# Reshaping a nanobody against a GNAT acetyltransferase

The surface this nanobody covers is a β-strand and a neighbouring helix on a GNAT superfamily N-acetyltransferase from an unclassified Luteimonas. The strand offers backbone groups for hydrogen bonding, and both elements carry a mix of hydrophobic and charged side chains.

Target sequence: MPALEIVPLQWVIEDAGVLIGGLSAELYLGWLSIHVLWVDEAVRHRGFGTRLLRHAEDAARAQGAHAAFLDTFDWQALAFYRRHGYACFGTLDDFPPGHTRHFLRKSLVAVDAPP

Starting nanobody: QVQLVESGGGSVQAGGSLRLSCAASGNTPLLSLVGWFRQGPGKEREGVASILTFLDLTYYTDSVKGRFTISQDNAKNTIYLQMNSLKPEDTAMYFCAGSSYSVRNSLDPAYYDYWGRGTQVTVSS

At the outset, the binder's CDR1 loop hydrogen-bonds to target Trp11 and His55, CDR2 covers a hydrophobic patch around target Ile13, Phe48 and Leu52, and CDR3 runs along the strand. Numbering is sequential along each chain, with no antibody scheme, and residues belong to the binder unless marked as the target's. All structures and binding effects here are predictions, not experimental findings.

## Trial 1: Tyr101 to Asn, Val103 to Ser

Relative to the starting design, these substitutions make the nanobody a far better predicted binder. Tyr101 lies against target Leu9 and Gln63, whereas the smaller Asn hydrogen-bonds to the backbone of target Gln10. Position 103 gives up its backbone pairing with target Gln10 and Val12, and Ser102 takes over, suggesting that the loop settles into a more favorable register. Tyr59 and Ser100 also gain hydrogen bonds, to target Glu14 and Trp11 respectively. Both substitutions are carried forward.

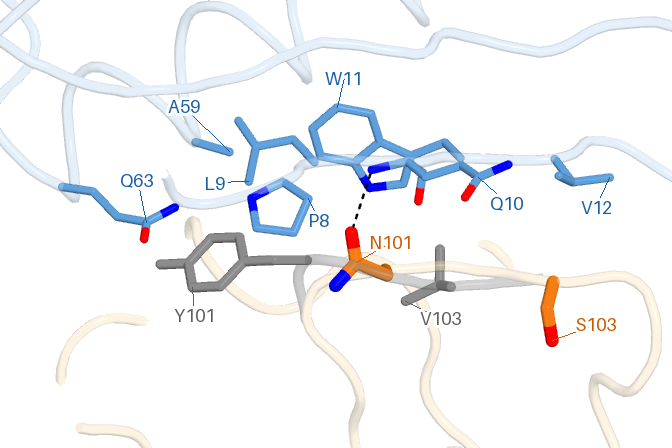
Tyr101 to Asn and Val103 to Ser beside target Gln10, Trp11 and Val12, with old side chains gray, new ones orange and target residues blue. Only one of the repeated predictions is pictured each time, with dashes for its possible hydrogen bonds; the text follows the consensus of the predictions, so the two can differ.

## Trial 2: Pro29 to Ala, Leu52 to Ile, Ser100 to Val, Ser102 to Val

This variant is predicted to bind better than the best design so far. Ala29 loosens proline's contact with target Ala62, and Ile52 still rests on target Ile13. Both valines keep their backbone hydrogen bonds to the strand, although the bond from the Ser102 hydroxyl to target Val12 disappears. Valine favors extended backbones and may steady the pairing, but no single substitution can be credited. All four are kept.

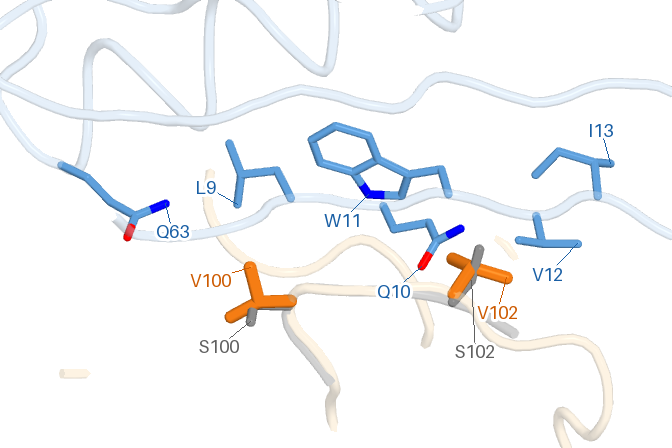
Ser100 to Val and Ser102 to Val beside target Gln10, Trp11 and Val12.

## Trial 3: Ala29 to Gly, Ser32 to Glu, Ile52 to Leu, Arg104 to Trp

If these substitutions are made, the nanobody is expected to bind far worse. No reliable bound arrangement emerges, so any explanation rests on the old contacts. Glu may be too large for the spot where Ser32 hydrogen-bonds to target Trp11 and His55, and Trp cannot reproduce the salt bridge from Arg104 to target Glu14. The set is dropped.

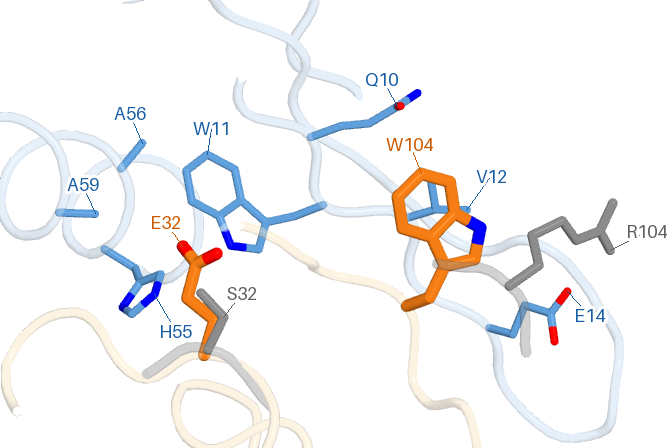
Ser32 to Glu and Arg104 to Trp, laid onto the earlier pose, near target Trp11, Glu14 and His55.

## Trial 4: Thr53 to Gln, Leu57 to Lys

By prediction, this pair leaves the nanobody binding less tightly. Lys57 forms a salt bridge with target Asp15, which leucine only grazes, while position 53 loses its faint contact with target His55. Meanwhile, Ser32 stops packing against target Trp11, and Ile52 against target Ile13. The new charge pair may not repay that lost packing. Neither substitution is kept.

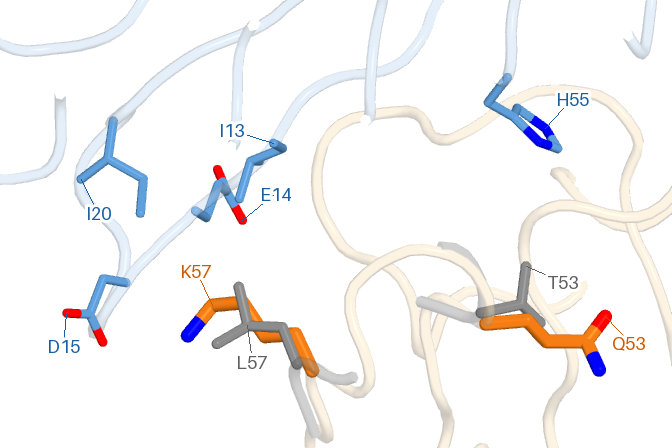
Thr53 to Gln and Leu57 to Lys near target Ile13, Asp15 and His55.

## Trial 5: Val100 to Phe, Asn101 to Asp, Arg104 to Val

Relative to the best design so far, this trio makes a far poorer predicted binder. Phe100 and Asp101 lose the hydrogen bonds to target Trp11 and Gln10 respectively; unlike Asn, a charged Asp side chain has no hydrogen to donate. Val104 still touches target Glu14 but cannot form a salt bridge. CDR1 loses hydrogen bonds too, and new packing elsewhere apparently fails to compensate. All three are discarded.

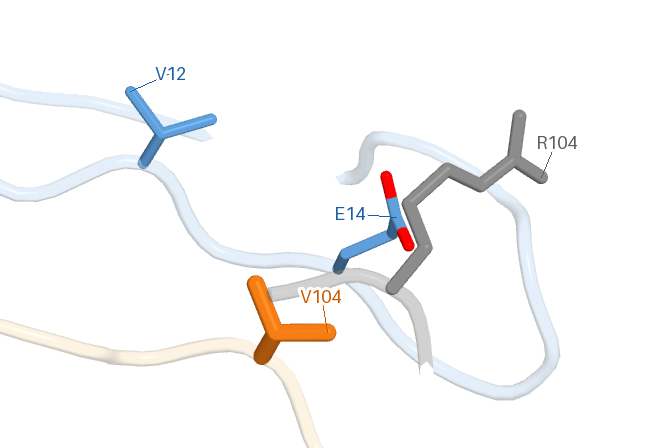
Arg104 to Val near target Val12 and Glu14, with the old binder laid onto the new pose.

## Trial 6: Leu31 to Asn, Phe54 to Ala, Leu57 to Tyr

This variant is computed to bind far worse, and its placement is uncertain. The two leucines only brush the target, but Phe54 contacts target Trp11, Arg51, Leu52 and His55, bridging strand and helix. Alanine cannot fill that space, which makes it the likeliest cause. The variant is set aside.

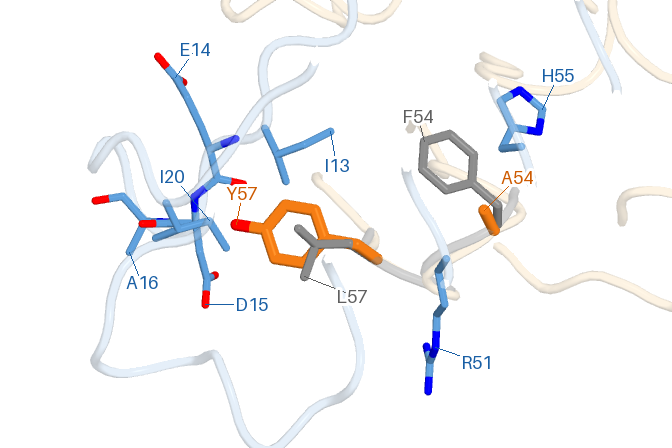
Phe54 to Ala and Leu57 to Tyr, laid onto the earlier pose, near target Ile13, Arg51 and His55.

## Trial 7: Leu30 to Gln, Thr53 to Phe

If both substitutions are made, predicted binding becomes far worse, with no dependable model of the complex. Polar Gln may be a poor replacement for leucine against target Ala62 and Gln63. Alternatively, Phe may crowd the loop where Thr53 only skims target His55. Neither is retained.

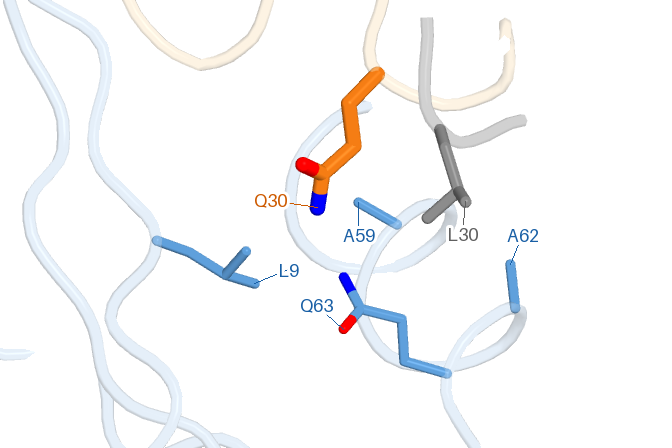
Leu30 to Gln beside target Ala59, Ala62 and Gln63.

## Trial 8: Leu55 to Ser, Tyr59 to Gly, Asn101 to His

These substitutions are expected to leave the nanobody binding far less tightly. Its position is unresolved, but each replaced residue has a job. Leu55 covers target Ile13, Phe48 and Arg51, while Tyr59 and Asn101 hydrogen-bond to the target backbone at Glu14 and Gln10. Ser offers little hydrophobic surface and Gly has no side chain, so several supports probably go at once. None is kept.

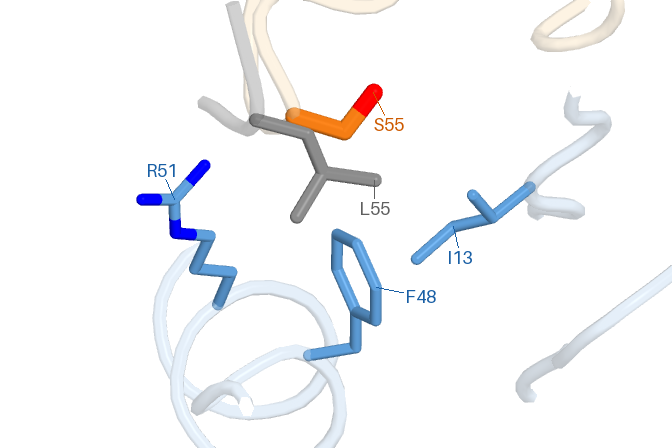
Leu55 to Ser beside target Ile13, Phe48 and Arg51.

## Trial 9: Leu31 to Val, Leu55 to Phe, Arg104 to Ser

Compared with the best design so far, this set makes a poorer predicted binder. Val31 stays marginal to the interface, and Phe55 keeps leucine's partners while also reaching target Leu52. Ser104, however, loses arginine's packing on target Val12 and Glu14 along with the salt bridge, which plausibly outweighs the added contact. The set is dropped.

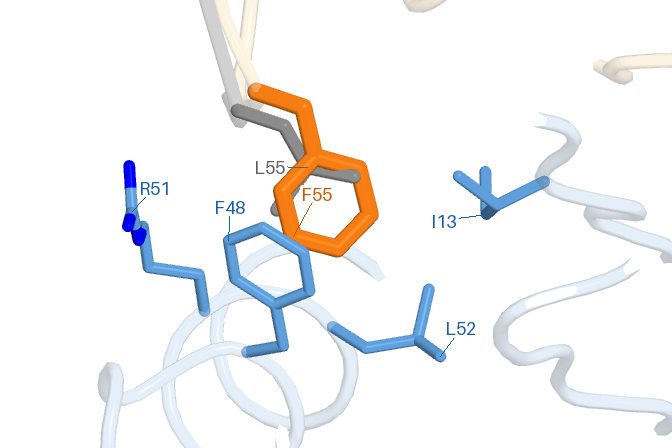
Leu55 to Phe among target Ile13, Phe48, Arg51 and Leu52.

## Trial 10: Leu31 to Met, Phe54 to Ala, Leu57 to Phe

This variant is predicted to bind far worse and finds no convincing fit. Positions 31 and 57 stay hydrophobic this time, yet the outcome matches trial 6. The shared loss of the Phe54 ring between strand and helix is the simplest explanation, although neither trial isolates it. Nothing is carried forward.

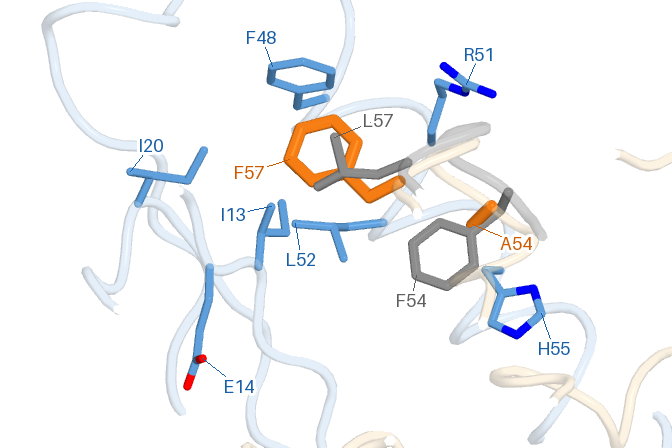
Phe54 to Ala and Leu57 to Phe near target Ile13, Leu52 and His55.

## Trial 11: Leu30 to Val, Ser32 to Val

If both valines are introduced, the nanobody is expected to bind far worse, and it cannot be placed reliably. Val32 lacks the hydroxyl that suits serine to hydrogen bonding with target Trp11 and His55. The shorter Val30 may also fall short of target Ala62 and Gln63. Both are discarded.

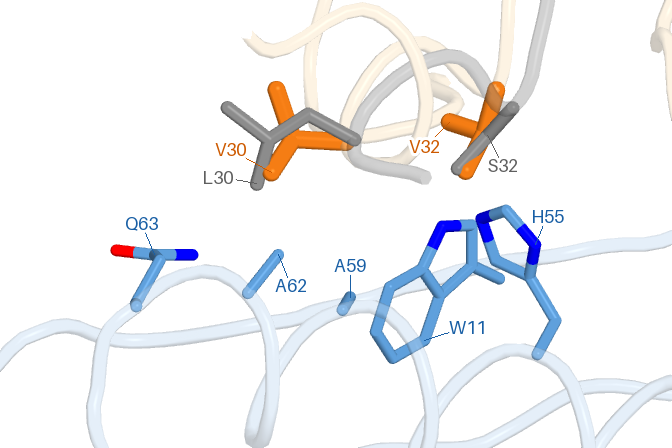
Leu30 to Val and Ser32 to Val near target Trp11, His55 and Ala62.

## Trial 12: Leu30 to Ile, Leu33 to Ile, Ser106 to Val

By prediction, these substitutions leave the nanobody binding more tightly. Ile30 stays against target Gln63 but eases off target Ala62, and positions 33 and 106 make no lasting target contact before or after. Elsewhere, the Leu31 backbone gains a hydrogen bond to target His55, Leu55 reaches target Leu52, and Asn101 settles against target Gln10. Ser32 packs less but keeps its hydrogen bonds. The substituted residues' own contacts do not explain the gain, which may come from subtle loop reshaping. All three are carried forward.

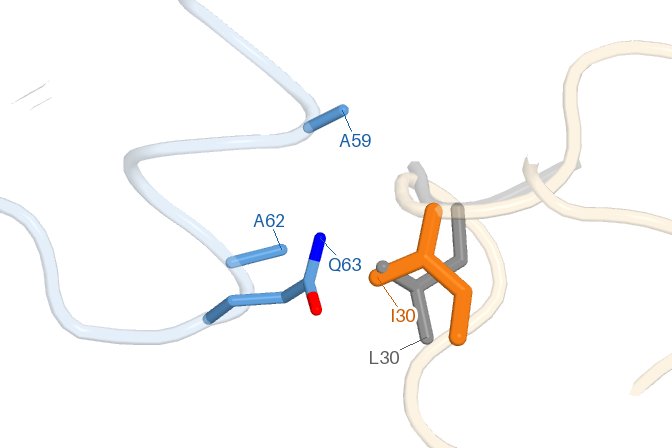
Leu30 to Ile beside target Ala59, Ala62 and Gln63.

## Trial 13: Ala29 to Leu, Leu55 to Trp, Val102 to Ile

Relative to the best design so far, these larger side chains make a far poorer predicted binder, with no trustworthy bound structure. Trp may overfill the space leucine occupies among target Ile13, Phe48, Arg51 and Leu52. Extra bulk near the helix at 29, or against target Trp11 at 102, could also contribute. None is kept.

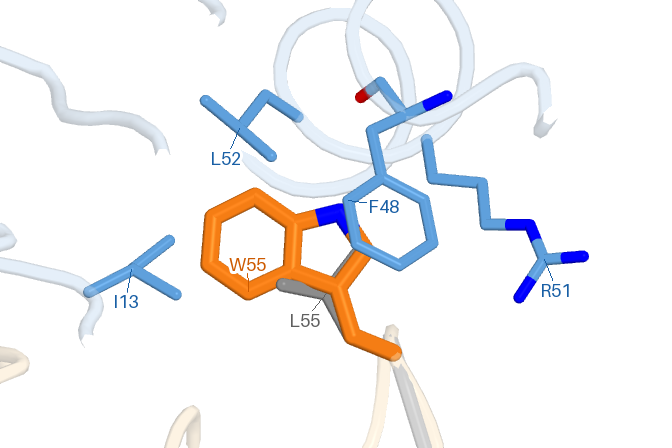
Leu55 to Trp, laid onto the earlier pose, among target Ile13, Phe48, Arg51 and Leu52.

## Trial 14: Ser32 to Ile, Val100 to Met, Asn101 to Val

This variant is computed to bind far worse, and its orientation is unclear. Ile and Val side chains cannot make the hydrogen bonds that Ser32 forms with target Trp11 and His55, or Asn101 with target Gln10. Added hydrophobicity appears to be no substitute for these polar links. The variant is set aside.

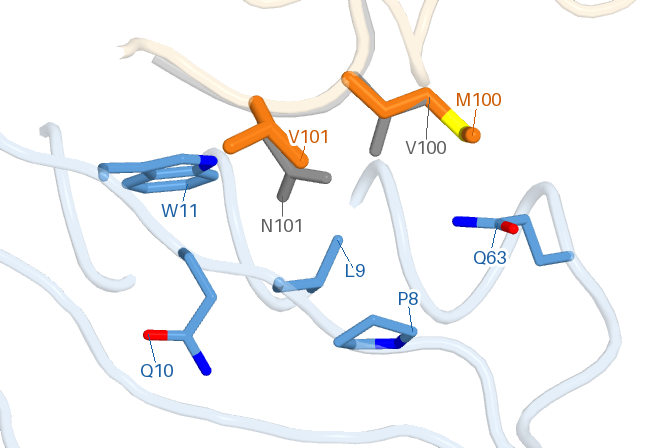
Val100 to Met and Asn101 to Val, laid onto the earlier pose, beside target Leu9, Gln10 and Trp11.

## Trial 15: Leu55 to Phe, Tyr59 to Leu, Val100 to Ile

If these substitutions are made, predicted binding is far worse. Ile100 keeps its backbone bond to target Trp11, but Leu59 loses both tyrosine's hydrogen bond and its packing at target Glu14. Phe55 holds target Phe48 and Arg51 while losing target Ile13 and Leu52. It reaches both in trial 9, so its fit seems to depend on its neighbours. The set is dropped.

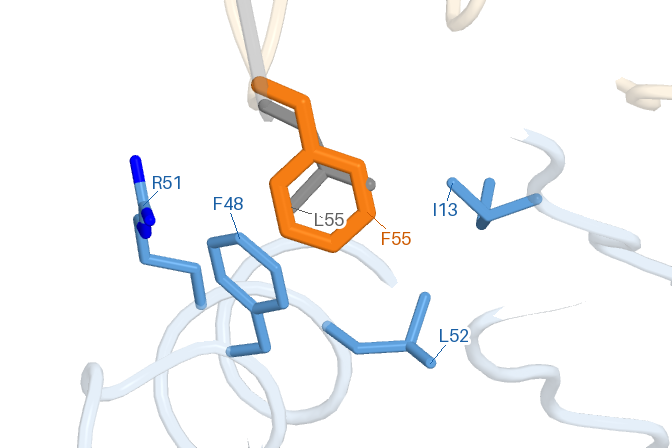
Leu55 to Phe beside target Ile13, Phe48, Arg51 and Leu52.

## Trial 16: Phe54 to Glu, Leu55 to Ile

This pair is expected to leave the nanobody binding far less tightly, and no well-defined complex results. Glu would put a charge where the ring meets target Trp11 and Leu52, probably at a high cost in lost hydration despite nearby target Arg51. The effect of Ile55 cannot be separated out. Neither is retained.

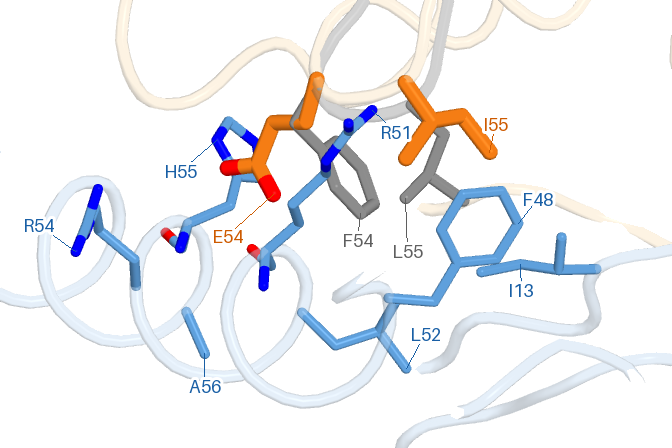
Phe54 to Glu and Leu55 to Ile, laid onto the earlier pose, near target Phe48, Arg51, Leu52 and His55.

## Trial 17: Leu31 to Glu, Ser32 to Glu

Against the best design so far, the two glutamates make a far poorer predicted binder whose placement is uncertain. The Leu31 backbone and Ser32 both hydrogen-bond to target His55, and Ser32 also bonds to target Trp11. Long, mutually repelling side chains probably disrupt this close approach. Both are discarded.

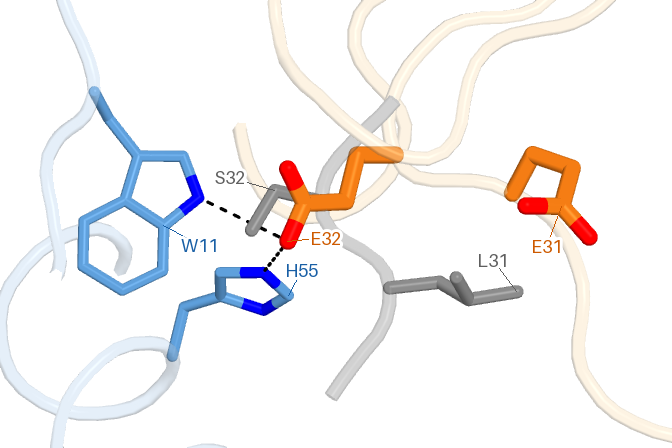
Leu31 to Glu and Ser32 to Glu beside target Trp11 and His55.

## The resulting design

The best design overall comes from trial 12 and includes the substitutions of trials 1 and 2. It is predicted to bind far better than the starting nanobody, with a confidently modelled interface.

Final sequence: QVQLVESGGGSVQAGGSLRLSCAASGNTAILSIVGWFRQGPGKEREGVASIITFLDLTYYTDSVKGRFTISQDNAKNTIYLQMNSLKPEDTAMYFCAGSVNVSRNVLDPAYYDYWGRGTQVTVSS

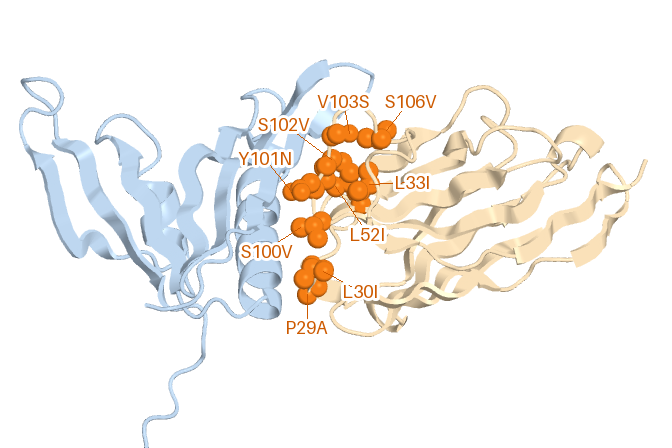
The whole final complex, with the target pale blue, the binder pale orange and side chains that differ from the start as orange spheres.

## What this target wants from a binder

Along the strand, the predictions favor a CDR3 that bonds through its backbone to the target's Gln10–Val12 stretch, with compact valines at 100 and 102 flanking a hydrogen-bonding Asn101. Target Glu14 is best met by a positive Arg104 at its side chain and by Tyr59 at its backbone.

Toward the helix, they favor an aromatic Phe54 and a medium-sized hydrophobic Leu55, supported by an aliphatic residue at 52. A small, polar Ser32 suits target Trp11 and His55, and Ile30 rests against target Gln63.

Because substitutions come in groups, these preferences are inferences. The predictions argue against bulk or charge at 32, removing the ring at 54 or 59, a very small or very large residue at 55, replacing Asn101, and losing the positive charge at 104.